# Changing the interface of a minibinder against ribosomal protein uS7c

The target was small ribosomal subunit protein uS7c from *Euglena gracilis*.

Target sequence: SRRRRAKKRIISQDPIYNSTLASKVINKILLNGKKTLAQYIFYETMKNIQEIYKKDPLDILRKAIKNASPQMETRKRRIGGTIYQVPVEVKEDRGTSLALKFIIEKARERKGRGISTKLKNEIIDASNNTGEAVKKKEEIHKTAEANKAFSNMKF

Starting minibinder: NEILIRIEEYLKDMFERTQEMMVRVKKRMKRASGRERRRLSRIYRILEKIAEILLSLYIMNLRLRAQ

A model of the two together, with the target as the first chain:
């Protein structure tokens, strides 16, 4: 009909893993337009994970993303001059985007050298349902639960 | 195989050294002007192309190792 169905961002598969997920991660790593460096960081990270687990590192990454993806978050709403934090459900695409954001940001904050090593460690921790990205997801869930009473305050 | 592992190590070292040179050139460009900045910019673009080639070779080597 009138306008094209709203597309998910269709991201081409990466050349090694043939996965749109890999491309999403590379784009999230991207700093100042330096795609070559972001690709290097990603592939080095995946290689390091594979050396530890001896299996497809994308499965570890998928588990990390699942564990770090919030299912609920709060949105600020102004009602009658008062600002409320209203719980809303997080759609899958946004949840994945938030999980990647948390994983990459928390990896950069880790102590030590080498962003590939820090990213590997955060991904591994998140895949085991621990680490700073998962803690951030848990904080978001706690805020949403604390404001559960406002769930009926919709548009 | 051991040859592919050795090639991987060389490619990583060359890529990382190229990235370091790019950082140094970029810092010098911030302080330079006129002809010197244009010369440094040209050098930076050459280093970018070298980094792209090295990454392509690194990726190819990883695919060969996966077989």
């Amino acid at each position: 009909s009138r306008r094209r169905r709203a597309k998910k961002r269709i991201i081409s598969q990466d050349p090694i893993y043939n996965s749109t997920l890999a491309s999403k991660v590379i784009n999230k790593i991207l700093l100042n337009g330096k795609k070559t460096l972001a690709q290097y960081i990603f592939y080095e990270t995946m290689k390091n994970i594979q050396e530890i687990y001896k299996k497809d590192p994308l499965d570890i990454l998928r588990k990390a993303i699942k564990n770090a993806s919030p299912q609920m978050e709060t949105r600020k709403r102004r009602i009658g001059g008062t600002i409320y934090q209203v719980p809303v459900e997080v759609k899958e695409d946004r949840g994945t985007s938030l999980a990647l954001k948390f994983i990459i940001e928390k990896a950069r904050e880790r102590k030590g050298r080498g962003i590939s090593t820090k990213l590997k460690n955060e991904i591994i921790d998140a895949s085991n349902n621990t680490g700073e990205a998962v803690k951030k997801k848990e904080e978001i869930h706690k805020t949403a639960e604390a404001n559960k009473a406002f769930s009926n305050m919709k548009f | 195989n051991e040859i592919l592992i050795r090639i991987e190590e060389y490619l990583k070292d060359m890529f990382e050294r190229t990235q370091e040179m790019m950082v140094r050139v970029k810092k010098r460009m911030k302080r330079a002007s006129g002809r010197e900045r244009r010369r440094l910019s040209r050098i930076y673009r050459i280093l970018e192309k070298i980094a792209e080639i090295l990454l392509s070779l690194y990726i190819m080597n990883l695919r060969l190792r996966a077989q």

All structures were predicted by computer, and all outcomes came from scoring their interfaces rather than from measurement.

## The surface around target Y40

The first mutant combined Q19F and L55F in the binder and was predicted to weaken binding greatly. On helix 1, Q19 had only grazed target L37, while L55 on helix 2 had rested against target T36, Q39 and Y40. Both changes introduced bulky aromatic rings, but the mutant could not be placed reliably on the target, so their contacts were unknown.

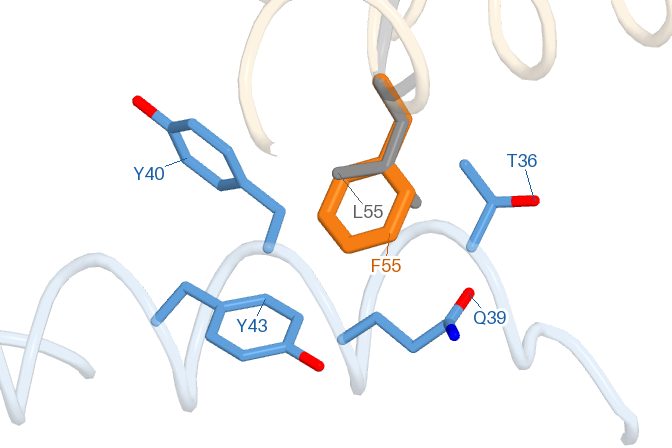
L55F, overlaid on the earlier pose near target T36, Q39, Y40 and Y43, with the old side chain gray, the new one orange and target residues blue. Throughout, dashed lines are the polar contacts of just the one model drawn; the text counts only contacts that most of the models share.

Pairing Q19F with I59L also gave a far inferior design by the score. Binder I59 had sat against target P15, I16 and Y43, a largely hydrophobic patch. Leucine kept the hydrophobicity but moved the side chain's branch point. With no dependable model of the complex, neither change could be singled out.

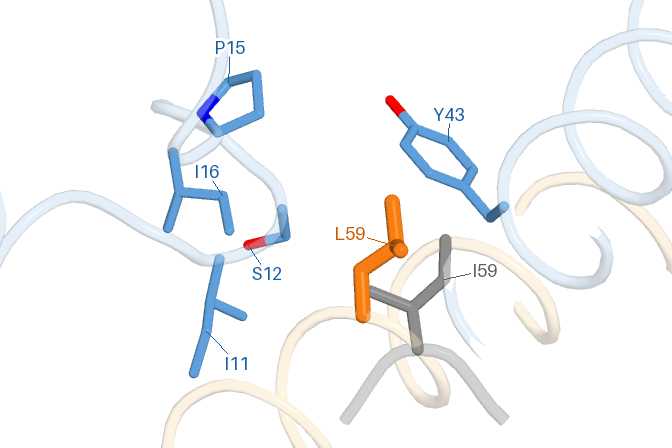
I59L beside target I11, S12, P15, I16 and Y43.

With K12R and L55F, the modelled interface deteriorated. Binder K12 had lain against target E44 and formed a salt bridge with it, close to the like charge of target K47. Arginine preserved the positive charge in a broader group, but where it and the new F55 settled was uncertain.

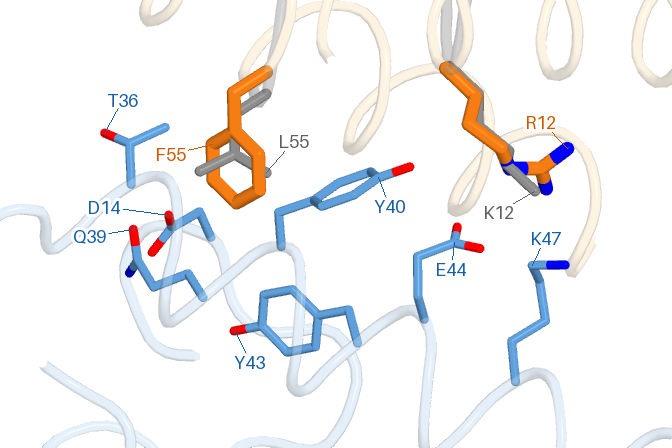
K12R and L55F with nearby target residues, including T36, Y40, E44 and K47.

The mutant carrying Q19F and A51S was expected to be a weaker binder. Both positions lay at the rim of the interface, where Q19 brushed target L37 and A51 brushed target T36. No trustworthy binding arrangement emerged. Q19F had now accompanied several setbacks, which cast suspicion on it, although it was never tested alone.

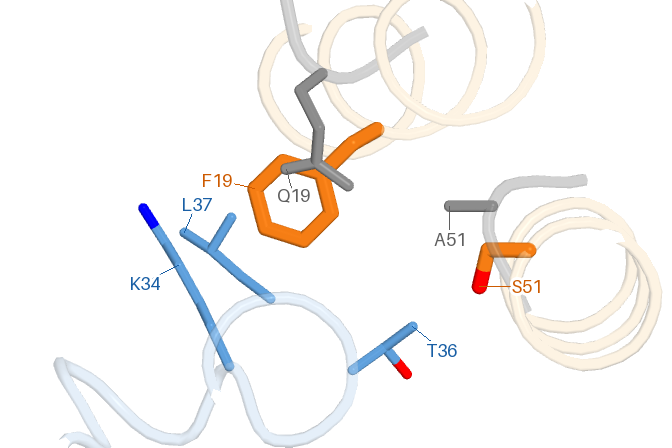
Q19F and A51S near target K34, T36 and L37.

F15N together with Q19G was predicted to weaken binding sharply. Binder F15 had nestled against target T36, L37 and Y40. The mutant's position was unresolved, but a small, polar asparagine would plausibly cover that surface poorly. Glycine, which tends to destabilize helices, may have added to the cost.

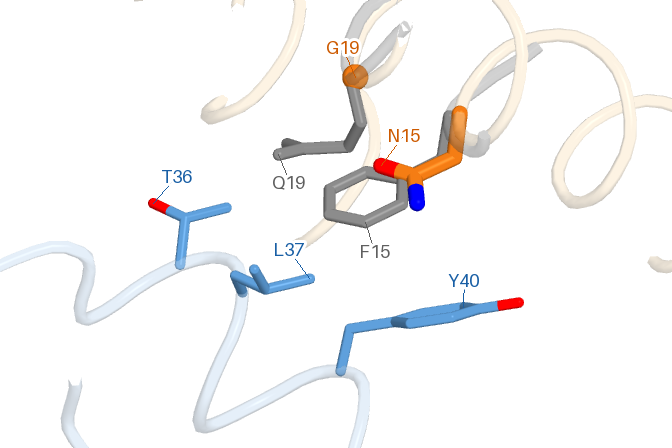
F15N and Q19G, superimposed on the earlier pose beside target T36, L37 and Y40.

Introducing K12E and I59M made the modelled interface deteriorate markedly. Glutamate put a negative charge where lysine had paired with target E44, and methionine put a more flexible chain where isoleucine had met target P15, I16 and Y43. Charge repulsion was a reasonable suspect, though the complex was too uncertain to confirm it.

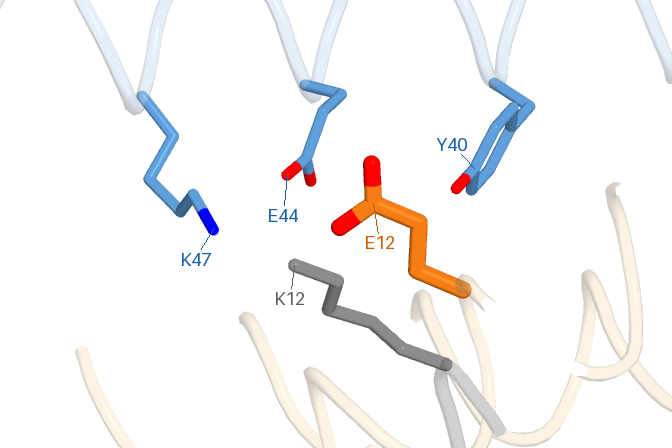
K12E with target Y40, E44 and K47.

The F15Y and E16A mutant was inferior by the score. Binder Y15 still lay against target Y40 but lost the contacts with T36 and L37. Binder E16 had both touched and hydrogen-bonded to target Y40, whereas alanine made no lasting contact.

Elsewhere, binder E8 stopped packing against target K47 and approached the like charge of E44, binder L55 traded target Q39 for L37, and binder I59 reached target Q39. The losses around either changed residue could have accounted for the result.

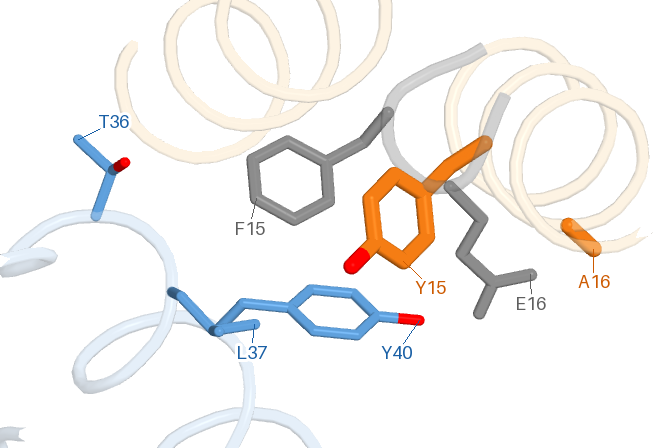
F15Y and E16A beside target T36, L37 and Y40.

K12D with F15M was expected to give a much weaker binder. Again an acid replaced the lysine that had paired with target E44, while methionine removed the flat ring that had covered target T36, L37 and Y40. Either loss could have mattered, and no reliable placement was found. The starting design remained the current lead.

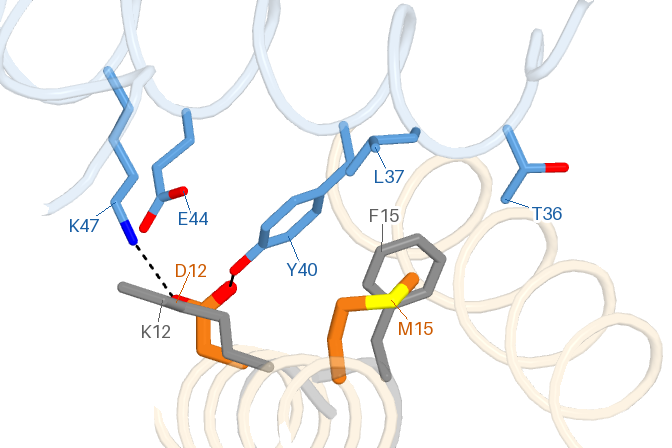
K12D and F15M among target T36, L37, Y40, E44 and K47.

Combining E8D and L55F was predicted to strengthen binding. Binder D8 kept the salt bridge to target K47, though it lost glutamate's packing there and sat near the negative charge of target E44. Binder F55 retained leucine's contacts with target T36, Q39 and Y40 and added I11 and Y43. Binder Y58 also gained packing against target Y43 and E44, and binder K12 was no longer close to target K47.

Since L55F had fared poorly with other partners, the benefit may have depended on E8D or on the combination. Both changes were carried forward in the current lead.

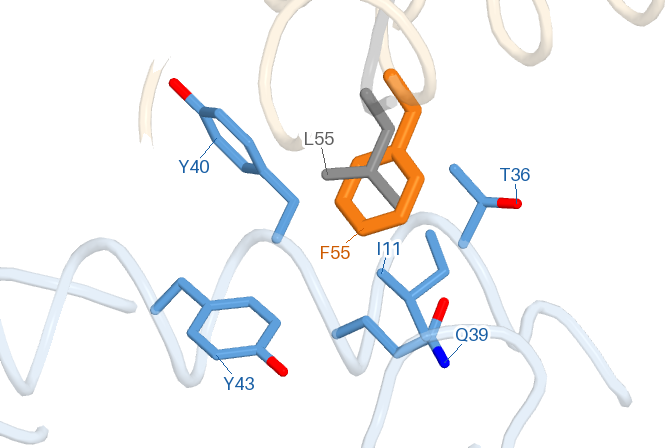
L55F against target I11, T36, Q39, Y40 and Y43.

## Polar contacts along the target helix and its flanks

E16I and E52T produced a mutant far inferior to the current lead by the score. Binder E52 had made no persistent contact, but E16 had hydrogen-bonded to target Y40, which an isoleucine side chain cannot do. Losing that bond was a plausible cause, although the mutant's placement was uncertain and E52T could have contributed.

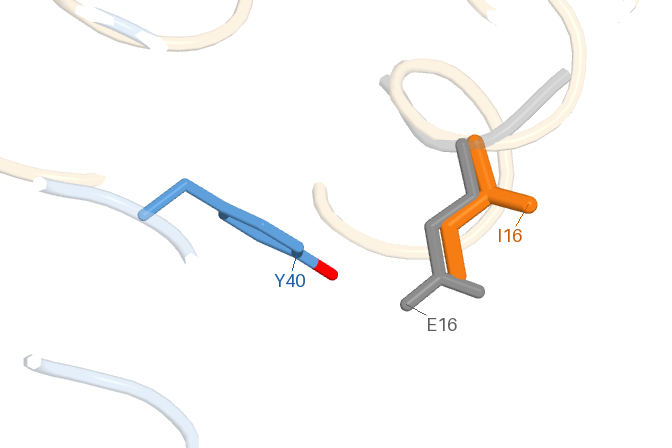
E16I, laid onto the earlier pose beside target Y40.

The modelled interface deteriorated severely with Y58I and R63M. Binder Y58 had leaned on target Y40, Y43 and E44 and hydrogen-bonded to E44, while binder R63 had touched target P15. The new contacts could not be established, but isoleucine offered neither the broad ring nor the hydroxyl that seemed to suit this partly aromatic, partly charged surface.

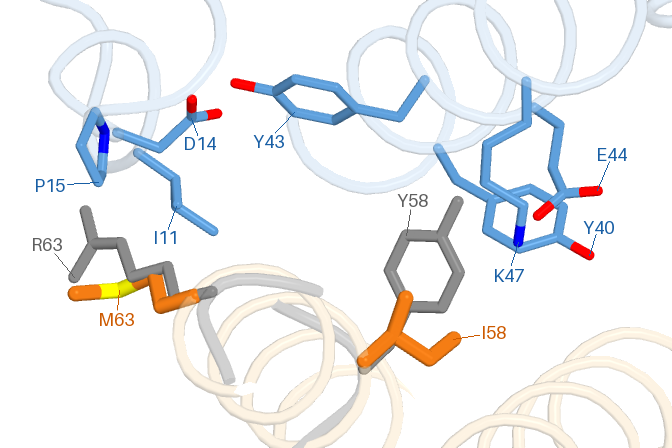
Y58I and R63M, overlaid on the earlier pose near target residues including P15, Y40, Y43 and E44.

The binder changes E16D and Y44F were predicted to weaken binding substantially. Aspartate shortened the side chain that had hydrogen-bonded to target Y40, and phenylalanine removed the hydroxyl from a tyrosine that had hydrogen-bonded to target K34. No convincing complex emerged. Hydrogen bonds need precise geometry, so even these conservative changes may have broken them.

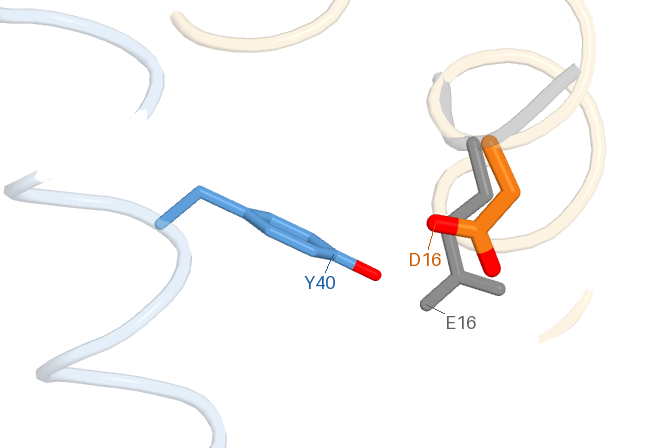
E16D, superimposed on the earlier pose next to target Y40.

A51L with F55N was expected to make a weaker binder. Binder L51 pressed against target T36, which alanine had only skimmed. Binder N55 kept contact with target T36 and hydrogen-bonded to Q39, but gave up the ring's packing against I11, Q39, Y40 and Y43. The new contacts apparently did not repay the loss of hydrophobic coverage.

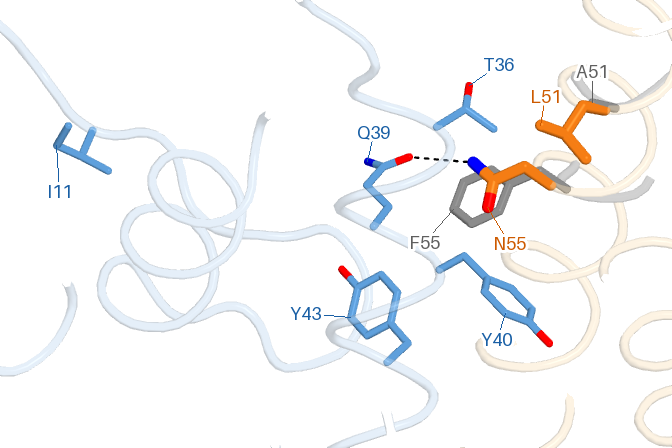
A51L and F55N with target I11, T36, Q39, Y40 and Y43.

## The target loops at K34 and I16

K26E and A51S gave a superior design by the score. Binder K26 had lacked a stable partner on the target, whereas E26 formed a salt bridge with target K34. Binder S51, like alanine before it, merely brushed target T36. The new charge pair was the likelier explanation, although the changes were not separated. Both joined the current lead.

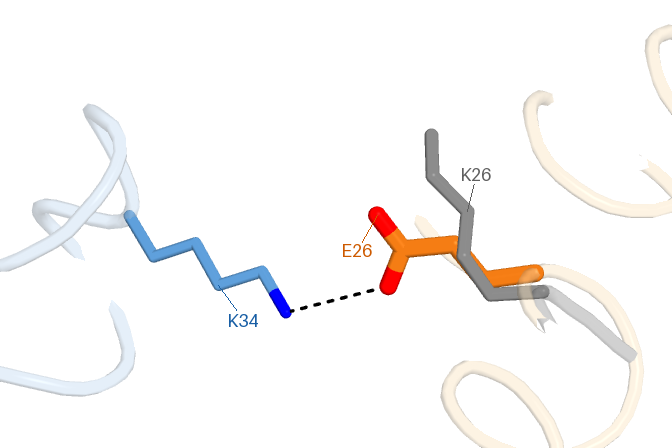
K26E beside target K34.

With I59L and R65M, the modelled interface improved. Binder L59 touched target I16 and Y43, just as isoleucine had. Binder R65 had been close to the positive charge of target K47, while the neutral M65 made no consistent contact. Relief of repulsion may have helped, though a subtly better leucine fit could not be excluded. This mutant became the current lead.

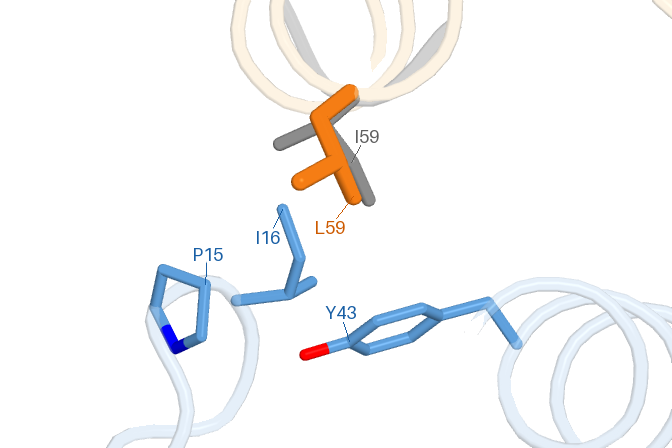
I59L near target P15, I16 and Y43.

## The target helix from T36 to K47

K30S and F55L left predicted binding essentially unchanged. Neither lysine nor serine at binder position 30 engaged the target steadily. Binder L55 held on to target T36, Q39 and Y40 but lost Y43, and binder Y58 lost its packing against target E44. Leucine thus appeared adequate in this background, suggesting that the ring's extra reach was dispensable. The current lead was kept, with K30 and F55.

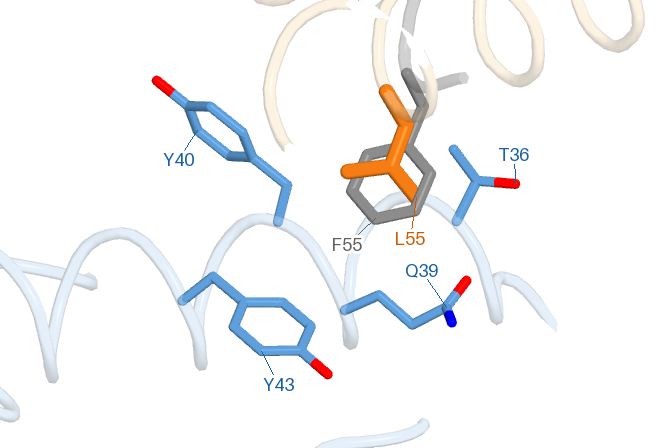
F55L against target T36, Q39, Y40 and Y43.

The mutant with E16D and F55I was expected to be a far weaker binder. Binder D16 scarcely reached target Y40 and lost the hydrogen bond, while binder I55 kept target T36 and Y40 but lost Q39 and Y43. The shorter acid was a plausible cause, as every mutant that replaced E16 had fared poorly. Isoleucine, branched nearer the backbone than leucine, may also have fitted less well.

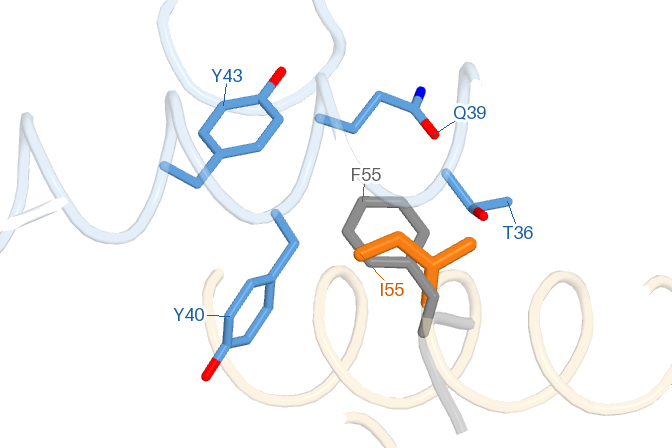
F55I beside target T36, Q39, Y40 and Y43.

D8A combined with Y58R was predicted to weaken binding greatly. Alanine removed the acid that had paired with target K47. Arginine replaced the tyrosine that had spanned target Y40, Y43 and E44 and hydrogen-bonded to E44. It could in principle have paired with that glutamate, but the mutant had no well-defined position on the target, and the cost could not be divided between the changes.

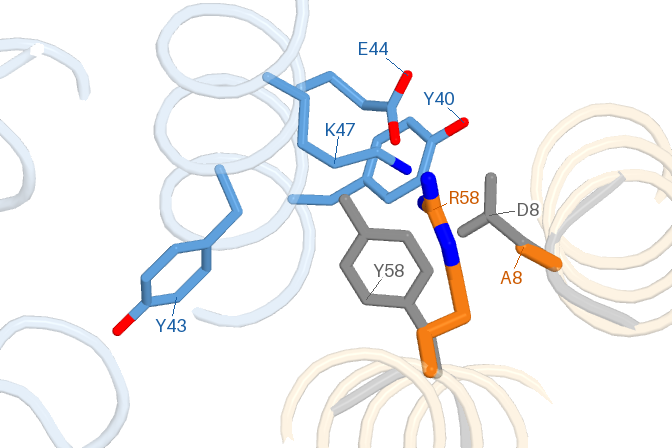
D8A and Y58R, laid onto the earlier pose near target Y40, Y43, E44 and K47.

## The interface as a whole

The best design carried E8D, K26E, A51S, L55F, I59L and R65M. It was far superior to the starting design by the score, and its interface was predicted with confidence.

Final sequence: NEILIRIDEYLKDMFERTQEMMVRVEKRMKRASGRERRRLSRIYRILEKISEILFSLYLMNLRLMAQ

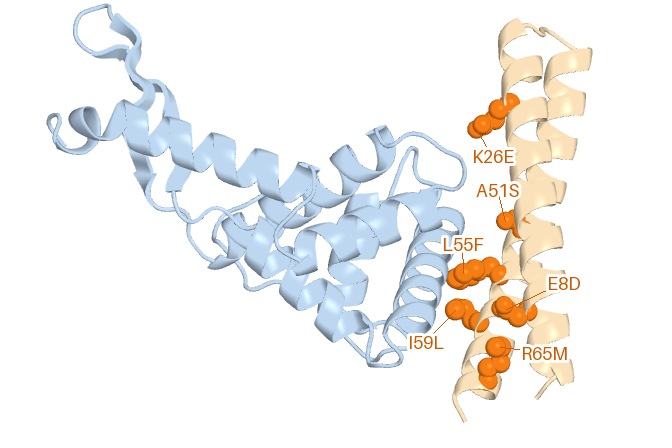
The final complex, with the target pale blue, the binder pale orange and side chains that differ from the start as orange spheres.

The predictions favored a binder that covered the target helix around Y40 and Y43 with aromatic and hydrophobic side chains. Binder F15 lay over target T36, L37 and Y40, and binder Y58 combined ring packing with a hydrogen bond to target E44. Phenylalanine or leucine suited binder position 55. Binder L59 and L62 extended the coverage to target I16, although position 62 was never varied.

Around this core, the predictions favored well-matched polar partners: an acid at binder position 8 for target K47, lysine at 12 for target E44, glutamate at 16 with enough reach for target Y40, and glutamate at 26 for target K34. A neutral residue at binder position 65 avoided a like charge near target K47.

They disfavored mutants with an acid at binder position 12, phenylalanine at 19, asparagine or isoleucine at 55, or replacements for F15, E16 or Y58. Because the changes came in pairs, each of these preferences remained an inference about a residue in its surroundings.